Designing an antibody against an ArsR family regulator

A phenylalanine, set on a strand near a valine, a leucine and an arginine, is the landmark of our site, which also takes in nearby helices and an asparagine-rich loop. The target is an ArsR family transcriptional regulator from Cyanobacterium, possibly just one domain of it. All the structures and binding effects here are inferred by computation, not observed.

Target: MVELKIFPSHYKGEQTRQNIIKFLSENNGKNPEQIALAINKSVVQTKRQLSKLLSVGAIVKRDNLYFITPKAHNVNITDYWH

Starting antibody Fv: VH: QVQLTESGPGLVAPSQSLSITCTVSGFSLTSYEVHWVRQPPGKGLEWLVVIEIDGNTYYNSALKSRLSISKDNSKSQVFLKMNSLQTDDTAMYYCARGIKMAYWGQGTTLTVSS VL: DIELTQSPATLSVTPGDSVSLSCRASQSSLLPLHWYQQKSHESPRLLIKYISTLESGIPSRFSGSGSGTDFTLSINSVETEDFGMYFCQQNDFFIYTFGGGTKLEIK

Co-folded model of the target and the binder:
């Protein structure tokens, strides 16, 4: 069961989080600067969205490198924060 | 259309070195990592090495002392070298694209025999 | 490094049977596990990604499940084209490991 499409389109950060997930699904262990470049966003905005993805377990961090987890493909991660 | 094609020497004597090439098309080596994986006859798959888009490399720890990988992005080629070949290095050698290894070449056979 | 142990080594079945193939990791990883199919004289084919997501073009009779150290590939009503080898694969960050494989063969 695939749930990766779960972010409502009216949340401003949702597309950025989806783009991060898409990039990390194809690119193992990248730092925020590499991710920001790949998704065409600022490093500051990218770090903000990475923090949200970390908090729900969609990604993990090791030595400032970020990795996708299987949870990234499940659940409406952002809808339950409000 | 994504393609990967391995080419190598076929037959090599023990103690010599293997050099095999993965030629890719339909994607850029600046956008996807490439792996080498081997399979001895009748046996399972053994991951050897990856070269990432930025040139970083990571090796199977048991084989690291004998392996090296490099690439030429402009020629769309990835190169595997393995030194000090022995008969148990006889295998099919594959290259594969991406962290999910979703695209594989046809493989090239290496036989190590006197 | 993670070791992946697949069982059984060989599974003999009649078309129409339903089967489960096991993959056990030597330690838990937070990173994805994938399944590959390899038919005789062919390259491996990605079958299931991220534990349970079917790759595009893979029939719905295939499914994947598991967590922690225990993972399962299930085939509901095996068809003749399903015979071959099945491998699980997981990485410990930058080191990639394949299981030893399960051979699915006709009884």
């Amino acid at each position: 069961m695939v749930e990766l499409k779960i972010f409502p389109s009216h949340y401003k950060g949702e597309q950025t989080r989806q783009n991060i997930i898409k990039f990390l699904s194809e690119n193992n262990g990248k730092n925020p600067e590499q991710i920001a470049l790949a998704i065409n966003k600022s490093v500051v905005q990218t770090k903000r969205q990475l923090s949200k993805l970390l908090s729900v377990g969609a990604i993990v961090k090791r030595d400032n490198l970020y990795f996708i987890t299987p949870k990234a493909h499940n659940v409406n991660i952002t809808d339950y924060w409000h | 259309q994504v393609q990967l094609t391995e080419s190598g020497p076929g037959l090599v004597a023990p103690s010599q070195s293997l050099s095999i090439t993965c030629t890719v098309s339909g994607f850029s080596l600046t956008s996807y990592e490439v792996h080498w994986v081997r399979q001895p006859p009748g046996k399972g798959l053994e991951w050897l090495v990856v070269i990432e888009i930025d040139g970083n490399t990571y090796y199977n720890s048991a084989l690291k002392s004998r392996l090296s990988i490099s690439k030429d992005n402009s020629k769309s080629q990835v190169f595997l070298k393995m030194n000090s070949l022995q008969t148990d290095d006889t295998a099919m050698y594959y290259c594969a694209r991406g962290i999910k290894m979703a695209y594989w070449g046809q493989g090239t056979t290496l036989t190590v025999s006197s | 490094d993670i070791e992946l142990t697949q069982s059984p080594a060989t599974l003999s079945v009649t078309p129409g049977d339903s089967v489960s193939l096991s993959c056990r990791a030597s330690q838990s990883s937070l990173l994805p596990l994938h399944w590959y199919q390899q038919k005789s004289h062919e390259s491996p084919r990605l079958l299931i990604k991220y534990i349970s997501t079917l790759e595009s073009g893979i029939p719905s009779r295939f499914s994947g499940s598991g967590s922690g150290t225990d993972f399962t590939l299930s085939i509901n009503s095996v068809e003749t084209e399903d015979f071959g080898m099945y491998f699980c694969q997981q990485n410990d960050f930058f080191i990639y490991t394949f299981g030893g494989g399960t051979k699915l063969e006709i009884k």

Residues are numbered sequentially along each chain, not by an antibody scheme. The starting design has no dependable placement on the target.

Once light L31Y and light D92N are in the sequence, predicted affinity is lower. They put an aromatic ring in CDR-L1 and remove a charge from CDR-L3. The antibody still finds no settled position, so contacts cannot explain the loss.

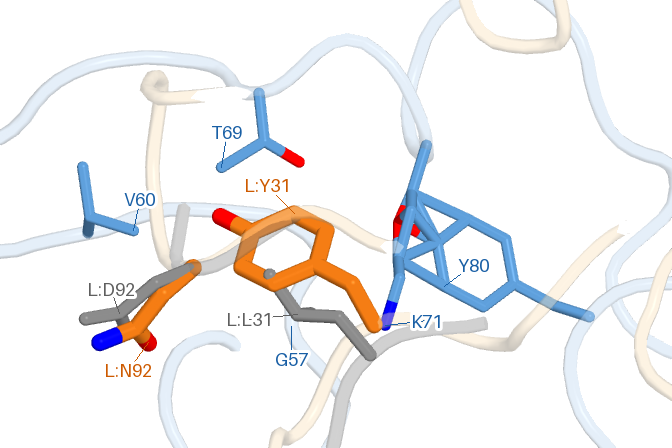
Light L31Y near target Val60, Thr69 and Tyr80, from the design with light D92N, with the old binder laid onto the new pose, old side chains gray, new ones orange and target residues blue. Each close-up shows one of several predicted models, with close polar atoms joined by dashes; the text follows the consensus of the predictions, so the two can differ.

Light F93L is worth a look, because it is predicted to impair binding relative to the start. CDR-L3 gives up a ring for a smaller, branched side chain, but the placement remains too uncertain to say why that matters.

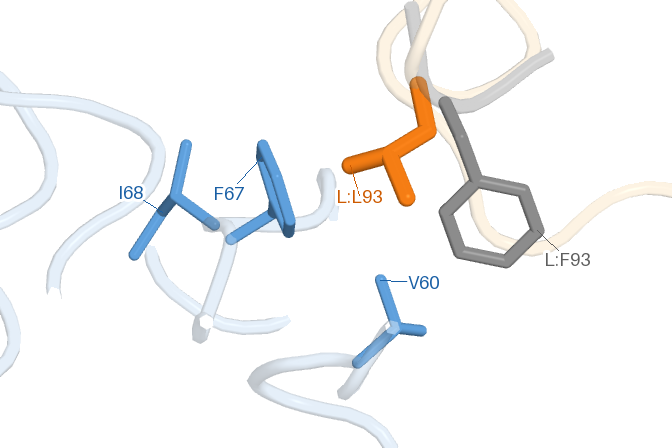
Light F93L with target Val60, Phe67 and Ile68, the old binder laid onto the new pose.

The model suggests that heavy D54E with light Y50E loosens binding compared with the start. One lengthens an acid in CDR-H2, and the other replaces a CDR-L2 ring with an acid. Again there are no trustworthy contacts to read.

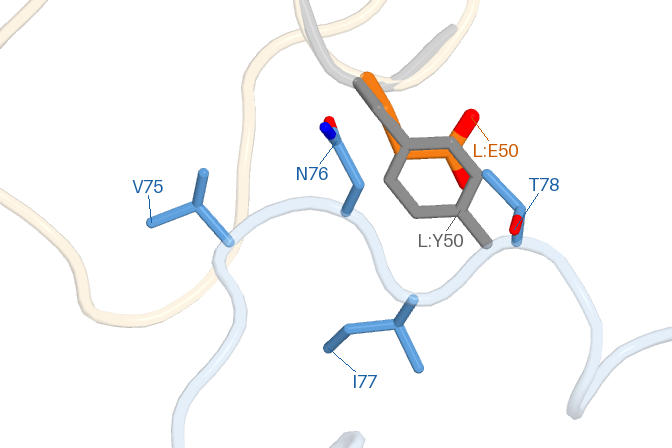
Light Y50E with target Val75, Asn76, Ile77 and Thr78, the old binder laid onto the new pose.

Computed for heavy K100S with light L31G: weaker binding. CDR-H3 loses a positive charge and CDR-L1 a hydrophobic side chain. The complex stays unresolved, and the start remains the best design so far.

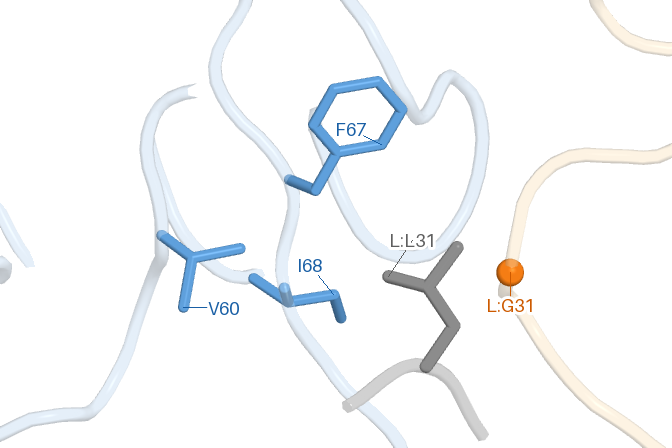
Light L31G with target Val60, Phe67 and Ile68.

Bearing light L30N and light F94N, the antibody is predicted to bind far more strongly. It now has a well-defined placement. Light Asn94 in CDR-L3 rests against target Phe67, while light Asn30 in CDR-L1 grazes target Val60, Thr69 and Pro70. Compact polar side chains may fit here where larger, greasy ones do not, though we cannot divide the credit. Both changes are carried forward.

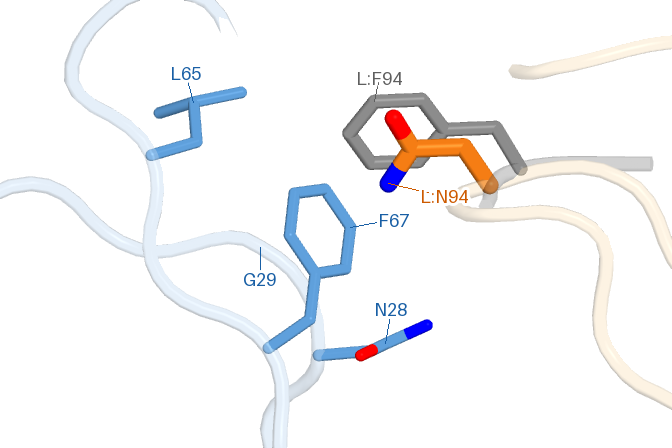
Light F94N with target Asn28, Gly29, Leu65 and Phe67.

The short version for light F93Y: likely no change in binding. Either ring lies against target Arg62 and Phe67, and the backbone hydrogen-bonds to target Asn28 in both cases. The added hydroxyl seems to offer nothing, so phenylalanine stays.

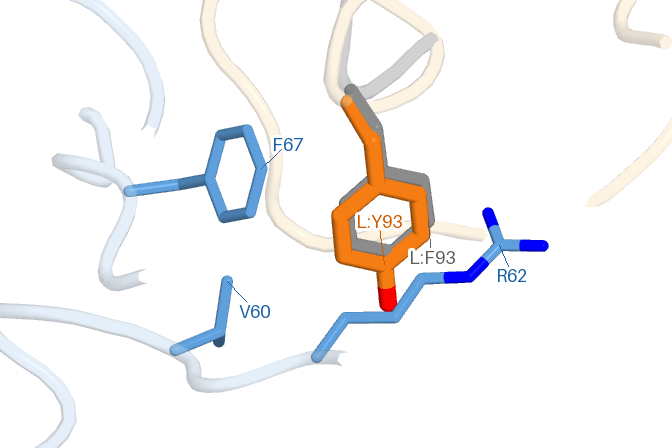
Light F93Y with target Val60, Arg62 and Phe67.

With heavy Y32N and light N94Y in the sequence, expected affinity is far lower. In the best design so far, heavy Tyr32 in CDR-H1 brushes target Glu26 and light Asn94 meets target Phe67; now the placement is lost. Both phenylalanine and tyrosine at light 94 go with unresolved complexes, hinting that a ring is too bulky, but the heavy change may contribute.

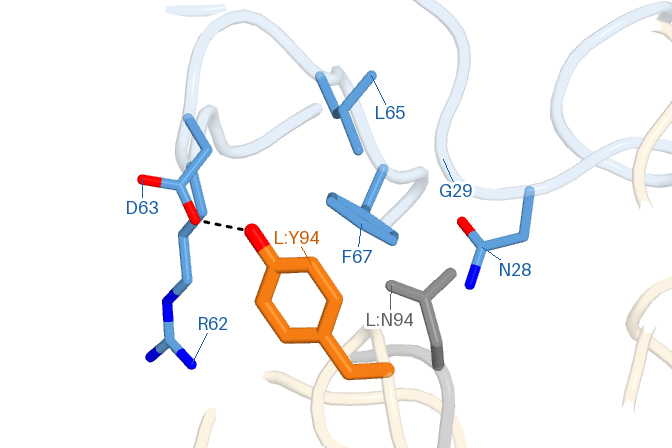
Light N94Y with target Asn28, Arg62, Leu65 and Phe67.

Light P32I deserves a look, because it weakens predicted binding. In CDR-L1, isoleucine keeps proline's contact with target Ile68 and adds target Pro70. Neighbors shift too: light Asn30 gains a hydrogen bond to the target Ile68 backbone, but light Tyr50 leaves target Pro70, and heavy Lys100 loses its bond to the target Ser25 backbone. Proline's rigidity may hold the loop in a more useful shape.

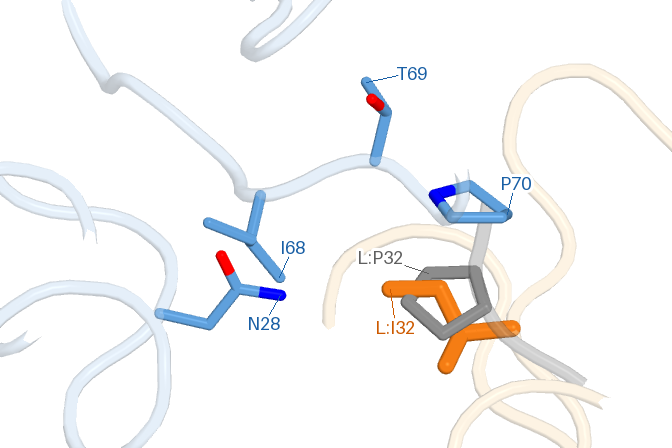
Light P32I with target Asn28, Ile68, Thr69 and Pro70.

The model suggests that heavy E52S with light N30I greatly loosens binding versus the best design so far. Serine cannot make the salt bridge from heavy Glu52 in CDR-H2 to target Lys30, and isoleucine returns a hydrophobic group to light 30. The antibody no longer docks reliably, and either change could be responsible.

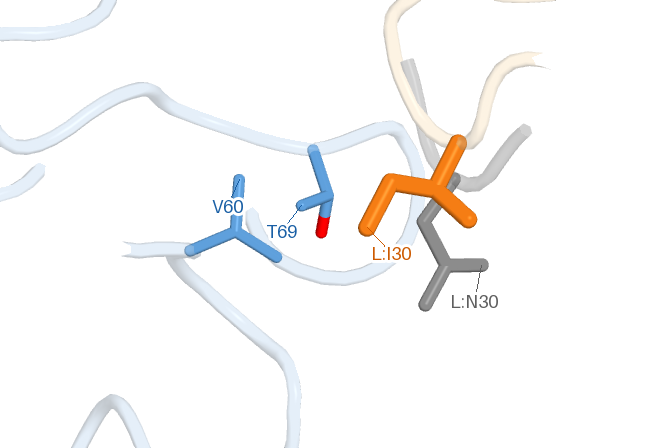
Light N30I with target Val60 and Thr69.

Computed for heavy I99N with light Y96N: tighter binding. In CDR-H3, heavy Asn99 lies against target Glu26 and Asn28 as isoleucine did, and adds a backbone-to-backbone hydrogen bond with Glu26. Light 96 in CDR-L3 gives up its hydrogen bond to target Asn28, and heavy Lys100 its bond to target Ser25. In return, the heavy Ser31 backbone bonds to target Asn27, and heavy Ile53 settles on target Phe23 and Asn27. Together, the smaller side chains may let the heavy loops sit closer. Both are kept.

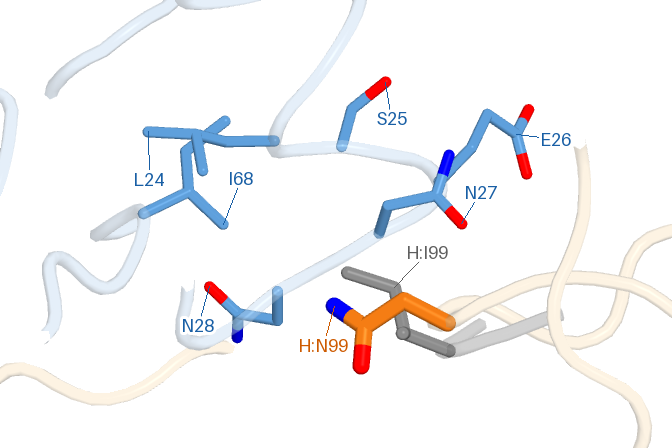
Heavy I99N with target Ser25, Glu26, Asn27 and Asn28.

Bearing light Y50D, the antibody is expected to bind far less strongly. The CDR-L2 tyrosine lies on target Pro70 and His73 and hydrogen-bonds to the target Ser25 backbone. Aspartate still meets the first two and even bonds to His73, but no longer reaches Ser25, and heavy Lys100 loses its salt bridge to target Glu26. An acid seems a poor substitute for this ring, consistent with the earlier glutamate design.

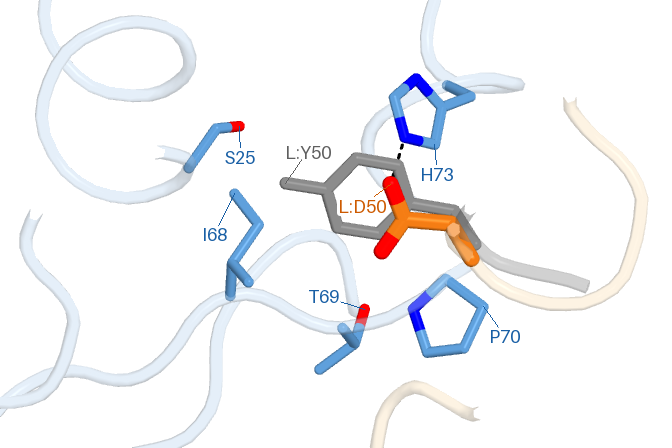
Light Y50D with target Ser25, Pro70 and His73.

The short version for heavy N99Y with light P32T: likely worse binding. Heavy Tyr99 keeps asparagine's contacts and adds a hydrogen bond to target Asn28. Light Thr32, however, only skims target Ile68 and Pro70, where proline sits snugly on these and Thr69. The lost proline is a plausible cause, though this pair cannot prove it.

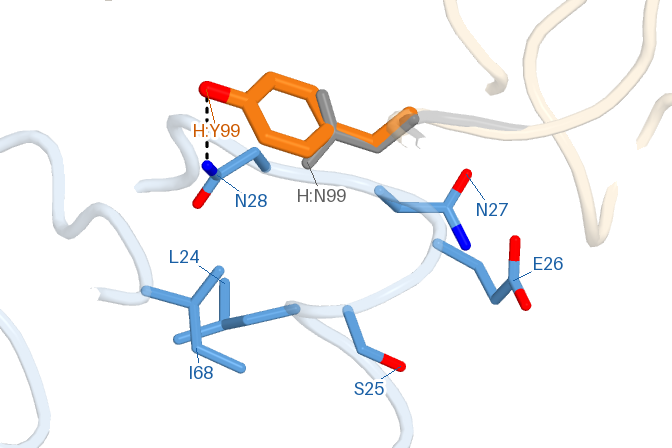
Heavy N99Y with target Glu26, Asn27 and Asn28.

Once light P32Y is in the sequence, predicted affinity is far lower. Proline's fit against target Ile68, Thr69 and Pro70 gives way to no reliable placement at all. Taken with isoleucine and threonine, this suggests that the position needs proline's compact, rigid shape.

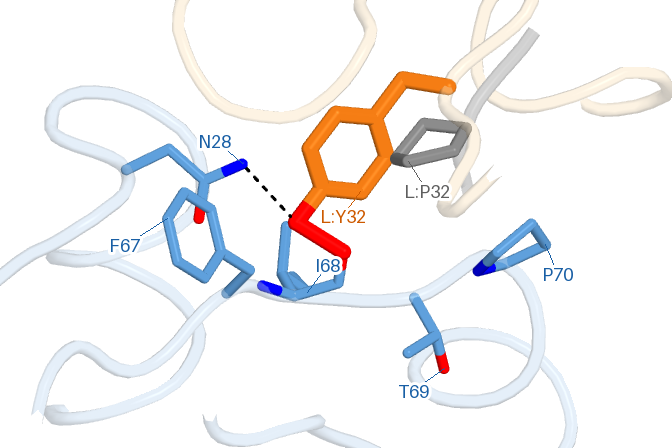
Light P32Y with target Phe67, Ile68, Thr69 and Pro70.

Light L33F is worth a look, because it is predicted to improve binding. Neither leucine nor phenylalanine here makes lasting contact with the target, so the interface does not explain the gain. The larger side chain might brace CDR-L1 from within. It joins the best design so far.

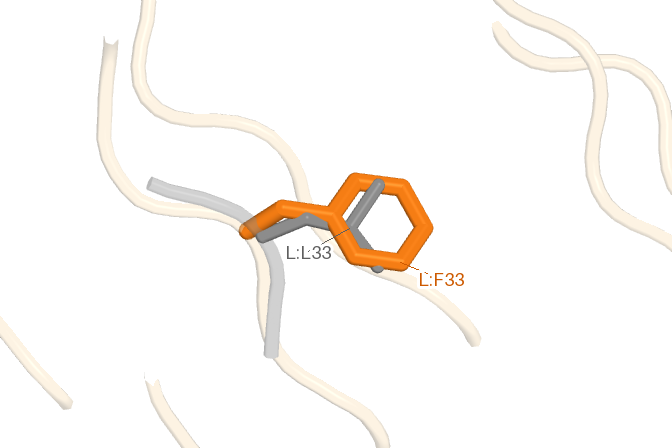
Light L33F, with no target residue close enough to be drawn.

The model suggests that heavy I53V loosens binding versus the best design so far. In CDR-H2, isoleucine lies against target Phe23, Asn27 and Lys30. Valine, one carbon shorter, misses Phe23 and only grazes the others, and the heavy Glu33 backbone loses its hydrogen bond to target Asn27. Hydrophobic reach appears to matter here.

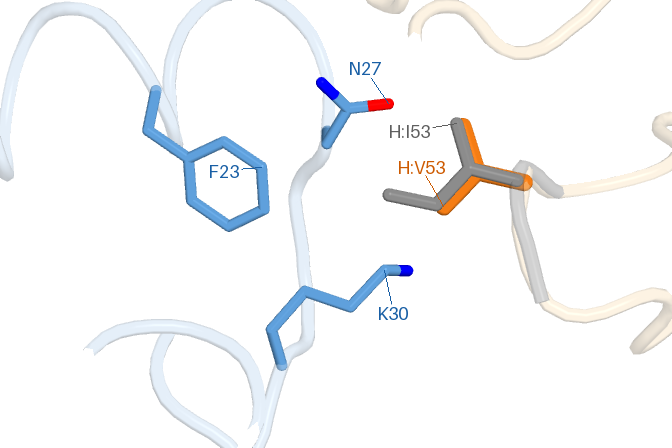
Heavy I53V with target Phe23, Asn27 and Lys30.

Computed for heavy I53E with light L31M: much weaker binding. Heavy Glu53 forms a salt bridge to target Lys30, as does heavy Asp54, and light Met31 meets target Phe67 more fully than leucine. Yet the contact with target Phe23 disappears, along with the backbone hydrogen bonds from heavy Glu33 to target Asn27 and heavy Asn99 to target Glu26. The new charge pairs apparently cannot repay these losses, although methionine may share the blame.

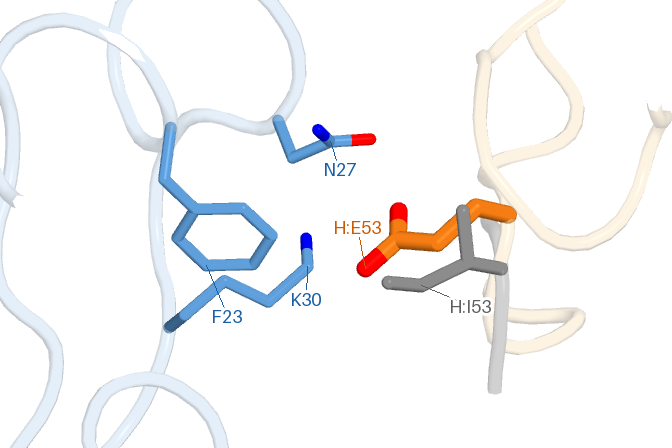
Heavy I53E with target Phe23, Asn27 and Lys30.

Bearing heavy D54R, the antibody is predicted to bind less strongly. The CDR-H2 aspartate hydrogen-bonds to target Gln34, whereas arginine merely brushes target Gln34 and Leu37. Light Leu31 gains contact with target Phe67, evidently too little to compensate. A short hydrogen-bond acceptor seems to suit this spot better than a long cation.

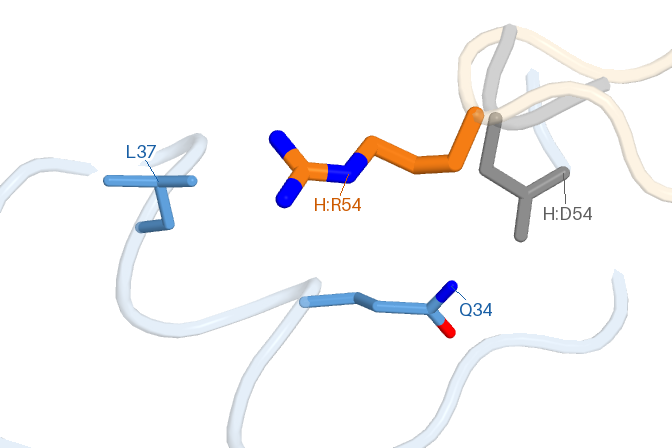
Heavy D54R with target Gln34 and Leu37.

The best design overall carries heavy I99N and light L30N, L33F, F94N and Y96N. It has a confidently modeled interface and is predicted to bind far better than the start.

Final design: VH: QVQLTESGPGLVAPSQSLSITCTVSGFSLTSYEVHWVRQPPGKGLEWLVVIEIDGNTYYNSALKSRLSISKDNSKSQVFLKMNSLQTDDTAMYYCARGNKMAYWGQGTTLTVSS VL: DIELTQSPATLSVTPGDSVSLSCRASQSSNLPFHWYQQKSHESPRLLIKYISTLESGIPSRFSGSGSGTDFTLSINSVETEDFGMYFCQQNDFNINTFGGGTKLEIK

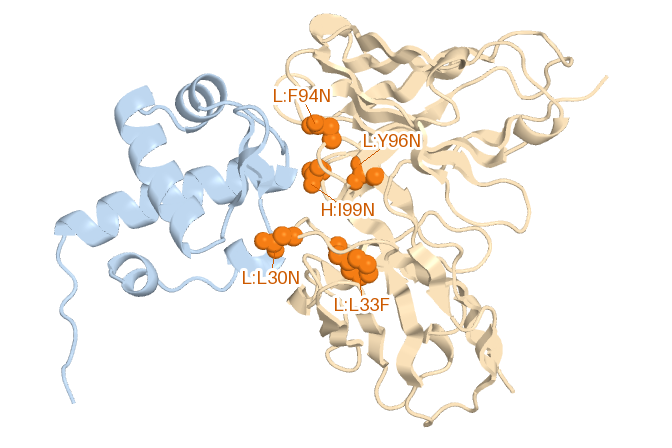
The whole final complex, with the target pale blue, the binder pale orange and side chains that differ from the start as orange spheres.

What does this target want? On the heavy side, the predictions favor a hydrophobic side chain as long as Ile53 against target Phe23, flanked by Glu52 paired with target Lys30 and Asp54 bonded to target Gln34. Target Glu26 and Asn27 take backbone hydrogen bonds from heavy Ser31, Glu33 and Asn99, with heavy Lys100 supplying the opposite charge to Glu26.

On the light side, they favor a ring at 93 against target Arg62 and Phe67, Pro32 against target Ile68, and Tyr50 over target Pro70 and His73. Small polar asparagines at light 30, 94 and 96 are favored too, though each arrives in a pair, as is Phe33 away from the contact surface. The predictions argue against replacing light Pro32, acids at light 50, a shorter or charged residue at heavy 53 and arginine at heavy 54, and less certainly against rings at light 94. An added hydrogen bond or salt bridge is not expected to help when it comes at the cost of the surrounding fit.